How do you grip a protein surface where greasy side chains sit among charged ones? The site here, on an Activator of Hsp90 ATPase homologue 1/2-like C-terminal domain-containing protein from Bacteroidota, mixes aromatic rings and aliphatic groups with acids, serines and a lysine. A binder has to cover the nonpolar parts without stranding the polar ones away from water or a partner.

The target sequence: MSEGKYVKQSYQFNASVADVWDALINPEKTRQYMFGCDPVTGWIPGEALDWVGAEDGITYVKGKLVQFDPPFIFSMTTYDPSAPIQDDYHVVGEYKLSHENGITTMEISQGDFSKVTNGDERFEEAKKSWKSAMEVFRKVVES

Our starting binder, a 112-residue nanobody: EVQLVESGGGLVQAGGSLRLSCVASGITSGLLKMAWYRQPPGNERDWVATIFFQSTYYADSVKGRFTVSRDNAKNTLYLQMNSLEPEDTATYYCWDALYRIWGQGTLVTVSS

A model of the two together, with the target as the first chain:
């Protein structure tokens, strides 16, 4: 049971839950930390959620919105549509927000990388990419 | 401070090859999403190629002739340009999507 491979990271922000949530869903904010990408979706669980480059129009990541409980939970499947080998399973990314005494905590989970092609490499890369993106995210929300 | 510095531009005959380099400084994350753009004389800047994690993307006009790659140990992005045509003449820029910065560019001139 414990053999899955998940990135799990926790971040605290000196910001309201509303401000952190806005940065997760608002394209003007997502472009700043999510590699210039917009989330393209109707925000209805089960529907497509694509991440599209704002300047080049390329769909870099595809998936489905899994859970959308504003302002606390946002999760989606993600996969690279250009990969030469496509798995039947796609990793799930999840944000969970909580708030205490002016501090918003965001729990990030992404996996299961044990179920995808090149999972070990993708897991290590995801750890670095989350850390780096969240450093930029902090500047966006704590400005 | 994050900075990008391109190099490797110059004059080359049609049919020739050239490799551009873009050295990134101040980046500790690795080069996760970066792109090459080019600006022909008197024209707007055009997308050329992107590297995104494990994937590469190319404009139709350069597919099969250009290859984007990176060396994370050197914090350097490359553009290998083969079978150059006069229409490839432009100033070439690298761009980092996470830090949202441009280099200053390197001029490539392809003579017939």
């Amino acid at each position: 049971m414990s053999e899955g491979k998940y990135v799990k990271q926790s971040y605290q922000f000196n910001a309201s839950v509303a401000d952190v949530w806005d940065a997760l869903i608002n394209p003007e904010k997502t472009r700043q930390y999510m590699f210039g990408c917009d989330p393209v979706t109707g925000w209805i669980p089960g529907e497509a959620l694509d991440w599209v480059g704002a300047e080049d129009g390329i769909t870099y990541v595809k998936g489905k919105l899994v859970q959308f409980d504003p302002p606390f939970i946002f999760s989606m499947t993600t996969y690279d549509p250009s990969a030469p080998i496509q798995d039947d399973y796609h990793v799930v990314g999840e944000y969970k927000l909580s708030h205490e005494n002016g501090i918003t905590t965001m729990e990030i989970s992404q996996g299961d990388f044990s179920k995808v092609t090149n999972g070990d490499e993708r897991f290590e890369e995801a750890k670095k990419s989350w850390k780096s993106a969240m450093e930029v995210f902090r500047k966006v929300v704590e400005s | 401070e994050v900075q990008l510095v391109e190099s490797g531009g110059g004059l080359v005959q049609a049919g020739g090859s050239l490799r551009l380099s873009c050295v990134a400084s101040g980046i500790t994350s690795g080069l996760l999403k970066m792109a090459w753009y080019r600006q022909p004389p008197g024209n707007e800047r055009d997308w050329v190629a992107t590297i995104f994690f494990q994937s590469t993307y190319y404009a139709d006009s350069v597919k099969g002739r250009f290859t984007v790659s990176r060396d994370n140990a050197k914090n350097t992005l490359y553009l290998q340009m083969n079978s150059l045509e006069p229409e490839d003449t432009a100033t070439y820029y690298c761009w980092d999507a996470l830090y949202r910065i441009w280099g200053q560019g390197t001029l490539v001139t392809v003579s017939s």

Every structure and binding effect here is a computed prediction, not a measurement. Residues are numbered sequentially along each chain, not by an antibody scheme. Each step makes one mutation in the best binder so far, which we call the template.

Q: Say we engineer L98F into the binder's CDR3. Is the prediction a gain, a loss or no real change in binding?

A: A large loss. Binder L98 nestles among target Y33, F35, S132 and V136, whereas the phenylalanine variant cannot be placed reliably on the target. The rigid ring is probably too bulky for that space. Leucine stays.

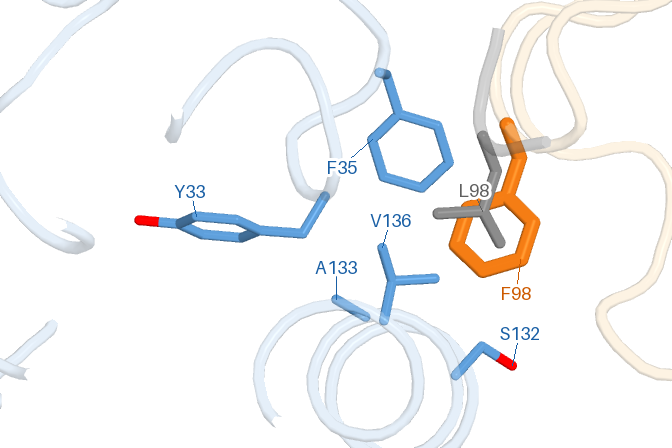
L98F, with the old side chain in gray, the new one in orange, and target Y33, F35, S132 and V136 in blue. In every panel, a dashed line is a polar contact in that particular model; a bond that most other predictions lack is treated as absent in the text.

Q: If we make L32Y in CDR1, do we lose predicted affinity?

A: No, we gain it. Leucine touches target F35 and S129, and tyrosine keeps both while reaching target E125 and K128. A ring with a polar tip plausibly suits this border between greasy and charged surface, though the longer reach need not be the cause. L32Y joins the template.

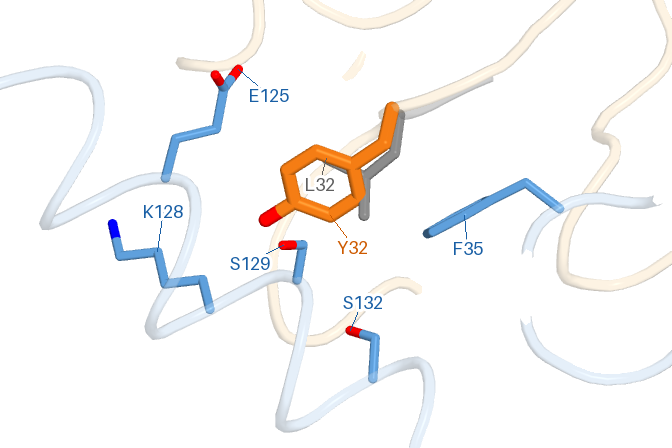
L32Y beside target F35, E125, K128 and S129.

Q: Is the Y32I variant likely to gain or lose affinity?

A: Likely neither; predicted affinity holds. Isoleucine gives up target E125 and K128 and touches only F35 and S129, as leucine does. Since it still matches tyrosine, the contacts alone don't explain why leucine trails. The template keeps Y32.

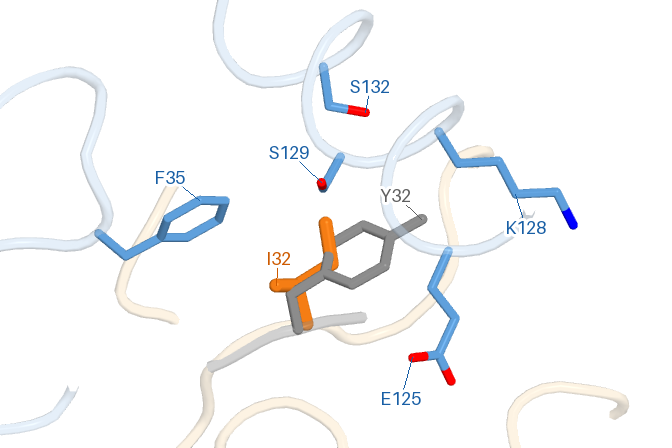
Y32I beside target F35, E125, K128 and S129.

Q: Before S29R goes on the order sheet, is it expected to hurt binding?

A: Yes, predicted binding suffers badly. In CDR1, S29 lies against target K128 and hydrogen bonds to its backbone and to target S132. With arginine, no trustworthy binding arrangement emerges, perhaps because so long a cation fits poorly beside a lysine-bearing helix. We keep serine.

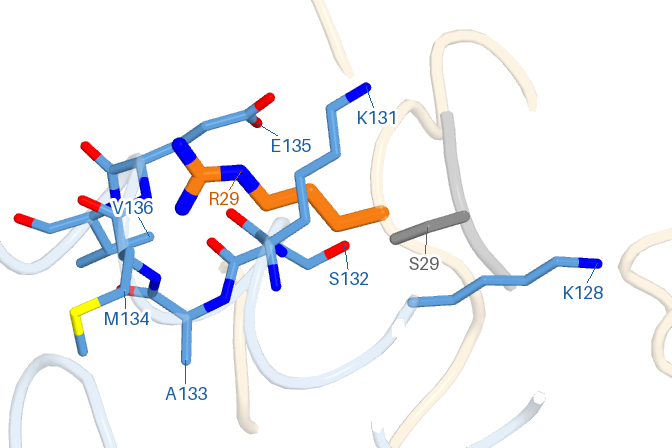
S29R laid onto the earlier design's pose, with target K128, K131, S132 and E135.

Q: Is the Y57E variant, altered in CDR2, predicted to bind worse than the template?

A: Yes, far worse. Binder Y57 rests on target I58 and Y60 and hydrogen bonds to target S82, while glutamate only grazes Y60 and S82. Losing the ring likely uncovers nonpolar surface, and a new acid near target D80 may add repulsion. Tyrosine stays.

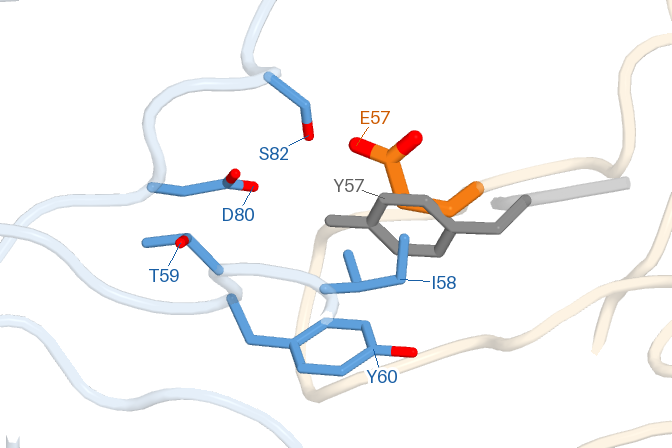
Y57E with target I58, Y60, D80 and S82.

Q: Does K33W in CDR1 strengthen or weaken the modelled complex?

A: It weakens it greatly. Binder K33 lays its chain along target F35 and Y60 and donates a hydrogen bond to the F35 backbone. The tryptophan variant has no dependable docked position, which suggests that a broad indole cannot replace a slim, flexible donor here. We keep lysine.

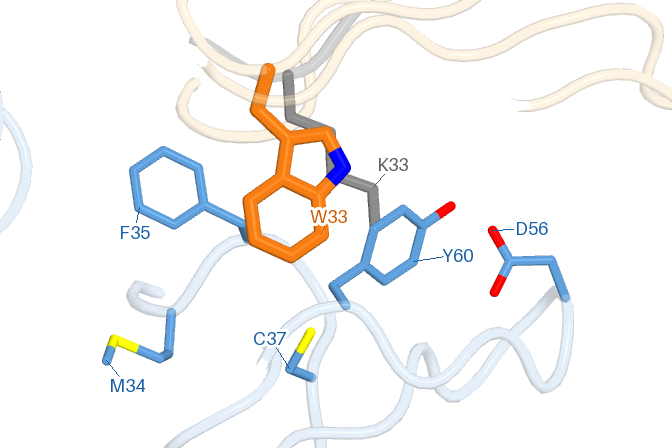
K33W with target F35, C37, D56 and Y60.

Q: Say we put G30D into CDR1. Gain, loss or no real change in predicted binding?

A: Gain. Neither glycine nor aspartate makes a lasting contact with the target, so the contacts don't explain it. Replacing a flexible glycine might steady the loop, but that is a guess. G30D is carried forward.

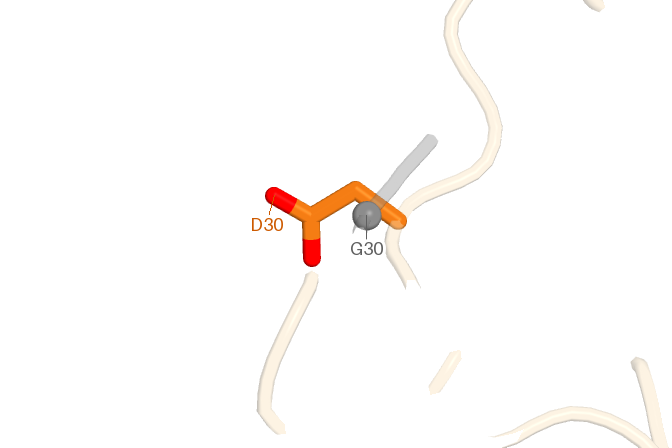
G30D, with no target residue close enough to draw.

Q: If we make A97Y in CDR3, does computed affinity fall?

A: No, it rises. Both side chains touch target F35, and the larger ring may cover it better. Elsewhere, binder Y37 gains a hydrogen bond to target E55 and binder F52 reaches F35. Meanwhile binder Y32 and W47 let go of target K128 and D56, respectively, and binder T50 loses a hydrogen bond to target Y60. The benefit may therefore come partly from a resettled interface. A97Y enters the template.

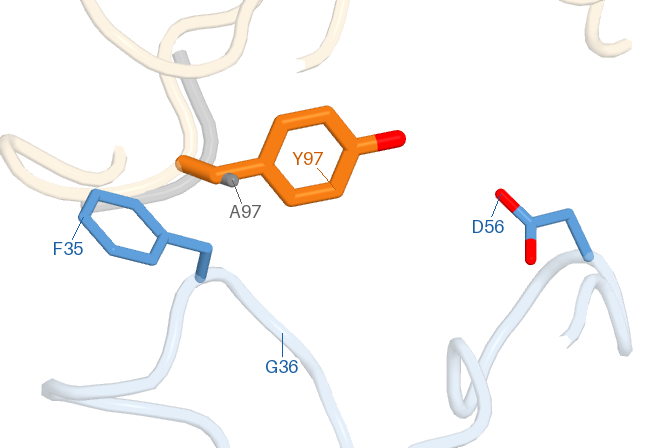
A97Y with target F35, G36 and D56.

Q: Is the S29H variant likely to gain or lose affinity for the target?

A: Likely neither; the prediction is about level. In this template, S29 only brushes target S132, and histidine sits against it more fully. Binder Y32 adds a hydrogen bond to the target K128 backbone, while binder W47 and L98 pick up target D56 and A133, respectively. These additions bring no clear benefit, so serine stays.

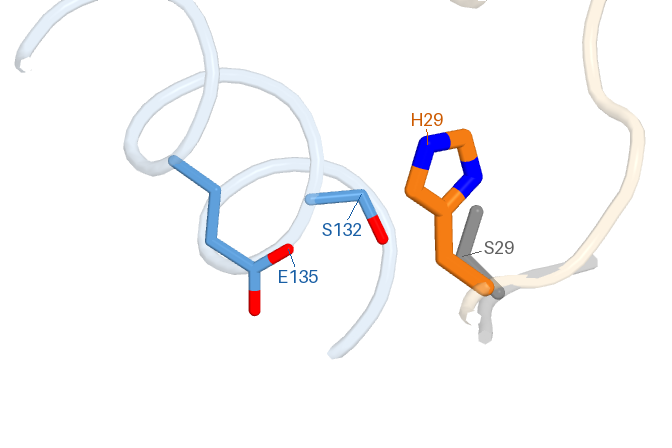
S29H with target S132 and E135.

Q: Before we order Y97K, should we expect it to hurt binding?

A: Yes, predicted binding suffers. Lysine touches target F35 and Y60 and forms a salt bridge with target D56. Despite some new contacts elsewhere, binder Y32 slips off target F35 and S129, and binder K33 trades its hydrogen bond to the F35 backbone for one to S129. The disturbance around F35 seems to cost more than the salt bridge earns. We keep Y97.

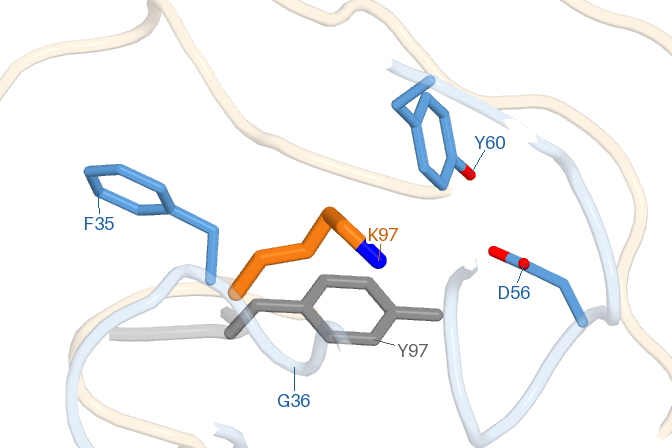
Y97K with target F35, D56 and Y60.

Q: Is the R100N variant, changed in CDR3, a worse predicted binder than the template?

A: Yes, much worse. Arginine leans on target Q32, while the shorter asparagine holds no steady contact. Binder Y97 finds new hydrogen bonds to the backbone of target R31, Q32 and Y33, but binder L98 leaves target Y33 and F35, and binder Y37 loses target E55. Arginine may help hold CDR3 in place, and it stays.

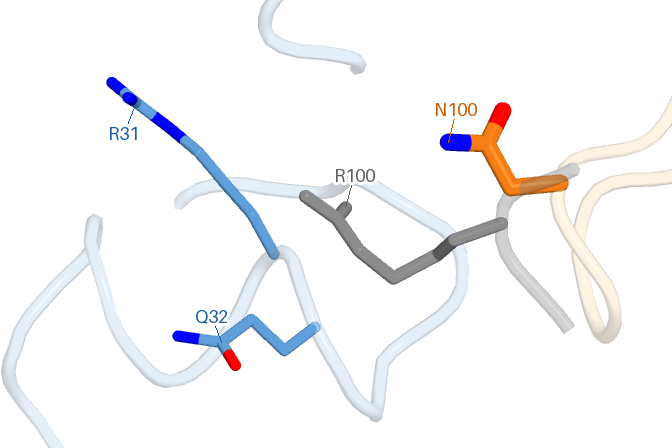
R100N with target R31 and Q32.

Q: Does F53M in CDR2 strengthen or weaken the predicted complex?

A: It weakens it. Phenylalanine spans target F35, E125 and S129, whereas methionine keeps only E125. Binder W47 gains target D56, but binder F52 loses target V61 and binder Q54 loses its hydrogen bond to E125. The flat ring probably seats this stretch of CDR2 better than a flexible chain does. F53 remains.

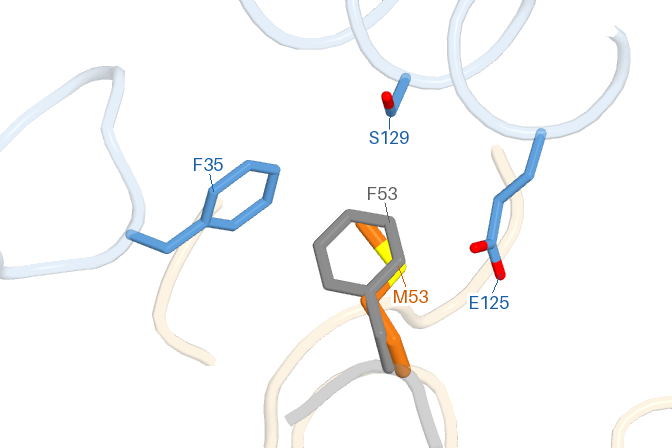
F53M with target F35, E125 and S129.

Q: Say we engineer in R100L. Do we expect a gain, a loss or no real change?

A: A loss in predicted binding, though milder than with asparagine. Leucine hardly reaches target Q32, and binder L98 again parts from target Y33. Both replacements point to a role for arginine's length or charge, without separating the two. The template is unchanged.

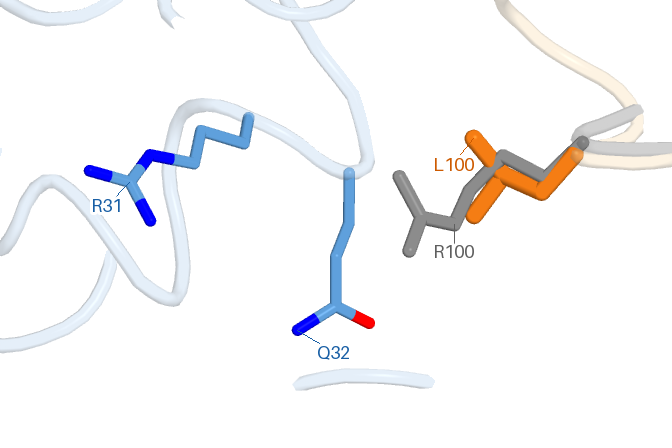
R100L with target R31 and Q32.

Q: If we make T50V in CDR2, do we lose modelled affinity?

A: No, we gain it. Valine swaps threonine's hydroxyl for a methyl, and both residues sit against target Y60. That hydroxyl no longer hydrogen bonds to Y60 in the template, so a nonpolar group is plausibly a better neighbor for the ring. Binder Y32 and W47 regain target K128 and D56, respectively, while binder F53 releases target F35. T50V is adopted.

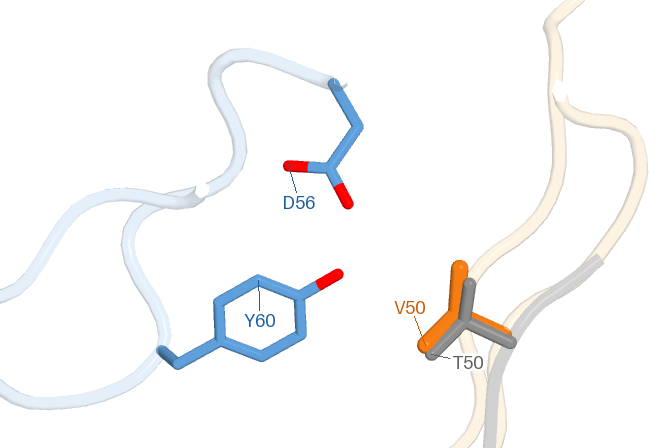
T50V with target D56 and Y60.

Q: Is the F53N variant likely to gain or lose affinity?

A: It is predicted to lose a great deal. Binder F53 now rests on target E125 and S129, and asparagine holds neither. Binder F52 also comes off target F35 and V61, and binder Q54 loses its bond to E125. As with methionine, removing the ring appears to loosen its neighbors, and a small polar group covers even less. Phenylalanine stays.

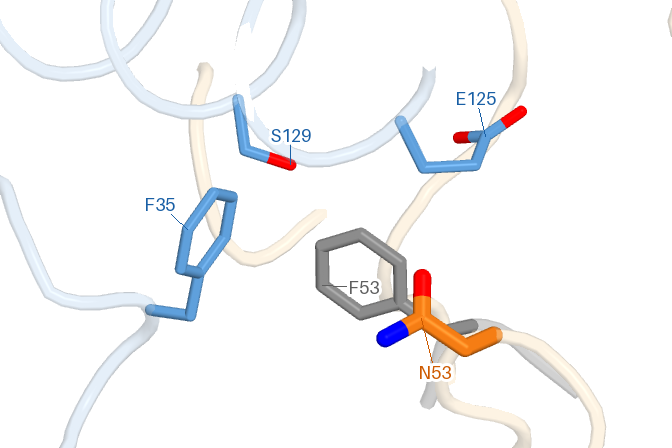
F53N with target F35, E125 and S129.

Q: Before we order S29H on the template that now carries V50, is it predicted to hurt binding?

A: No, it's essentially neutral. Histidine again turns serine's glancing touch on target S132 into a fuller contact, while binder Y32 loses target K128. With no clear gain, serine stays.

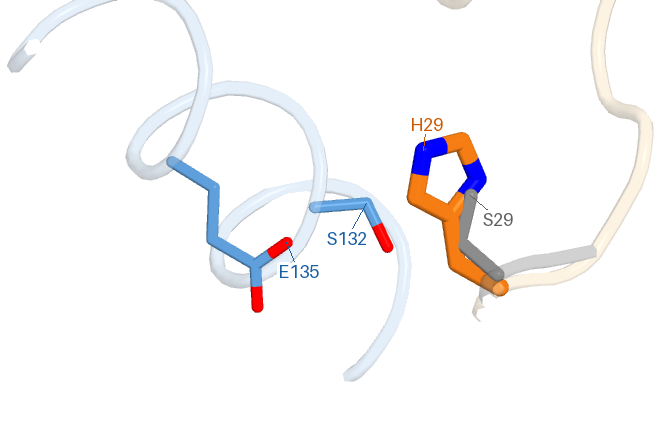
S29H in the V50 template, with target S132 and E135.

The best design overall carries G30D, L32Y, T50V and A97Y. It is predicted to bind far better than the starting nanobody, and its interface is modelled with confidence.

Its sequence: EVQLVESGGGLVQAGGSLRLSCVASGITSDLYKMAWYRQPPGNERDWVAVIFFQSTYYADSVKGRFTVSRDNAKNTLYLQMNSLEPEDTATYYCWDYLYRIWGQGTLVTVSS

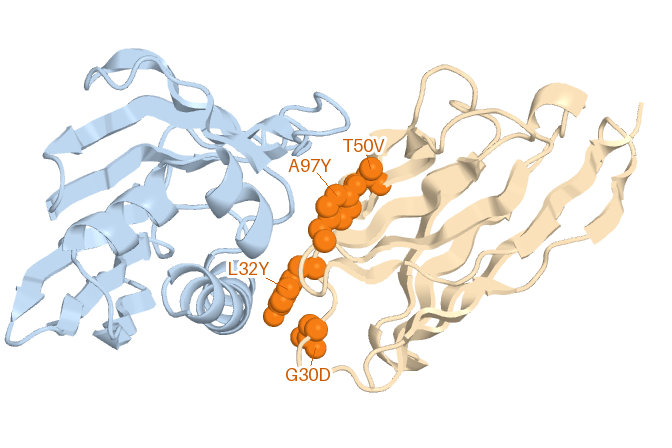
The final complex, with the target in pale blue, the binder in pale orange and the side chains that differ from the start as orange spheres.

So what does this target want? The predictions favor a snug cover over its two rings, F35 and Y60. Binder Y32, K33, F52, Y97 and L98 surround the first, and binder K33, V50, F52 and Y57 surround the second. Among the side chains tried, they prefer tyrosine or isoleucine at binder position 32, a slender hydrogen-bonding lysine at 33, nonpolar valine at 50, tyrosine at 57 and 97, and leucine at 98.

Around that center, they favor an aromatic ring at binder position 53 against target E125 and S129, a long arginine at 100 against target Q32, and aspartate over glycine at 30, for reasons the contacts leave open. Hydrogen bonds from binder Y37, Q54 and S55 complete the modelled interface, though no step tests those positions.

The predictions argue against bulky rings at binder positions 33 and 98, arginine at 29, glutamate at 57, lysine at 97, and giving up the ring at 53 or the arginine at 100. An added contact, even a salt bridge, is no promise of better predicted binding, especially when it disturbs the fit around target F35.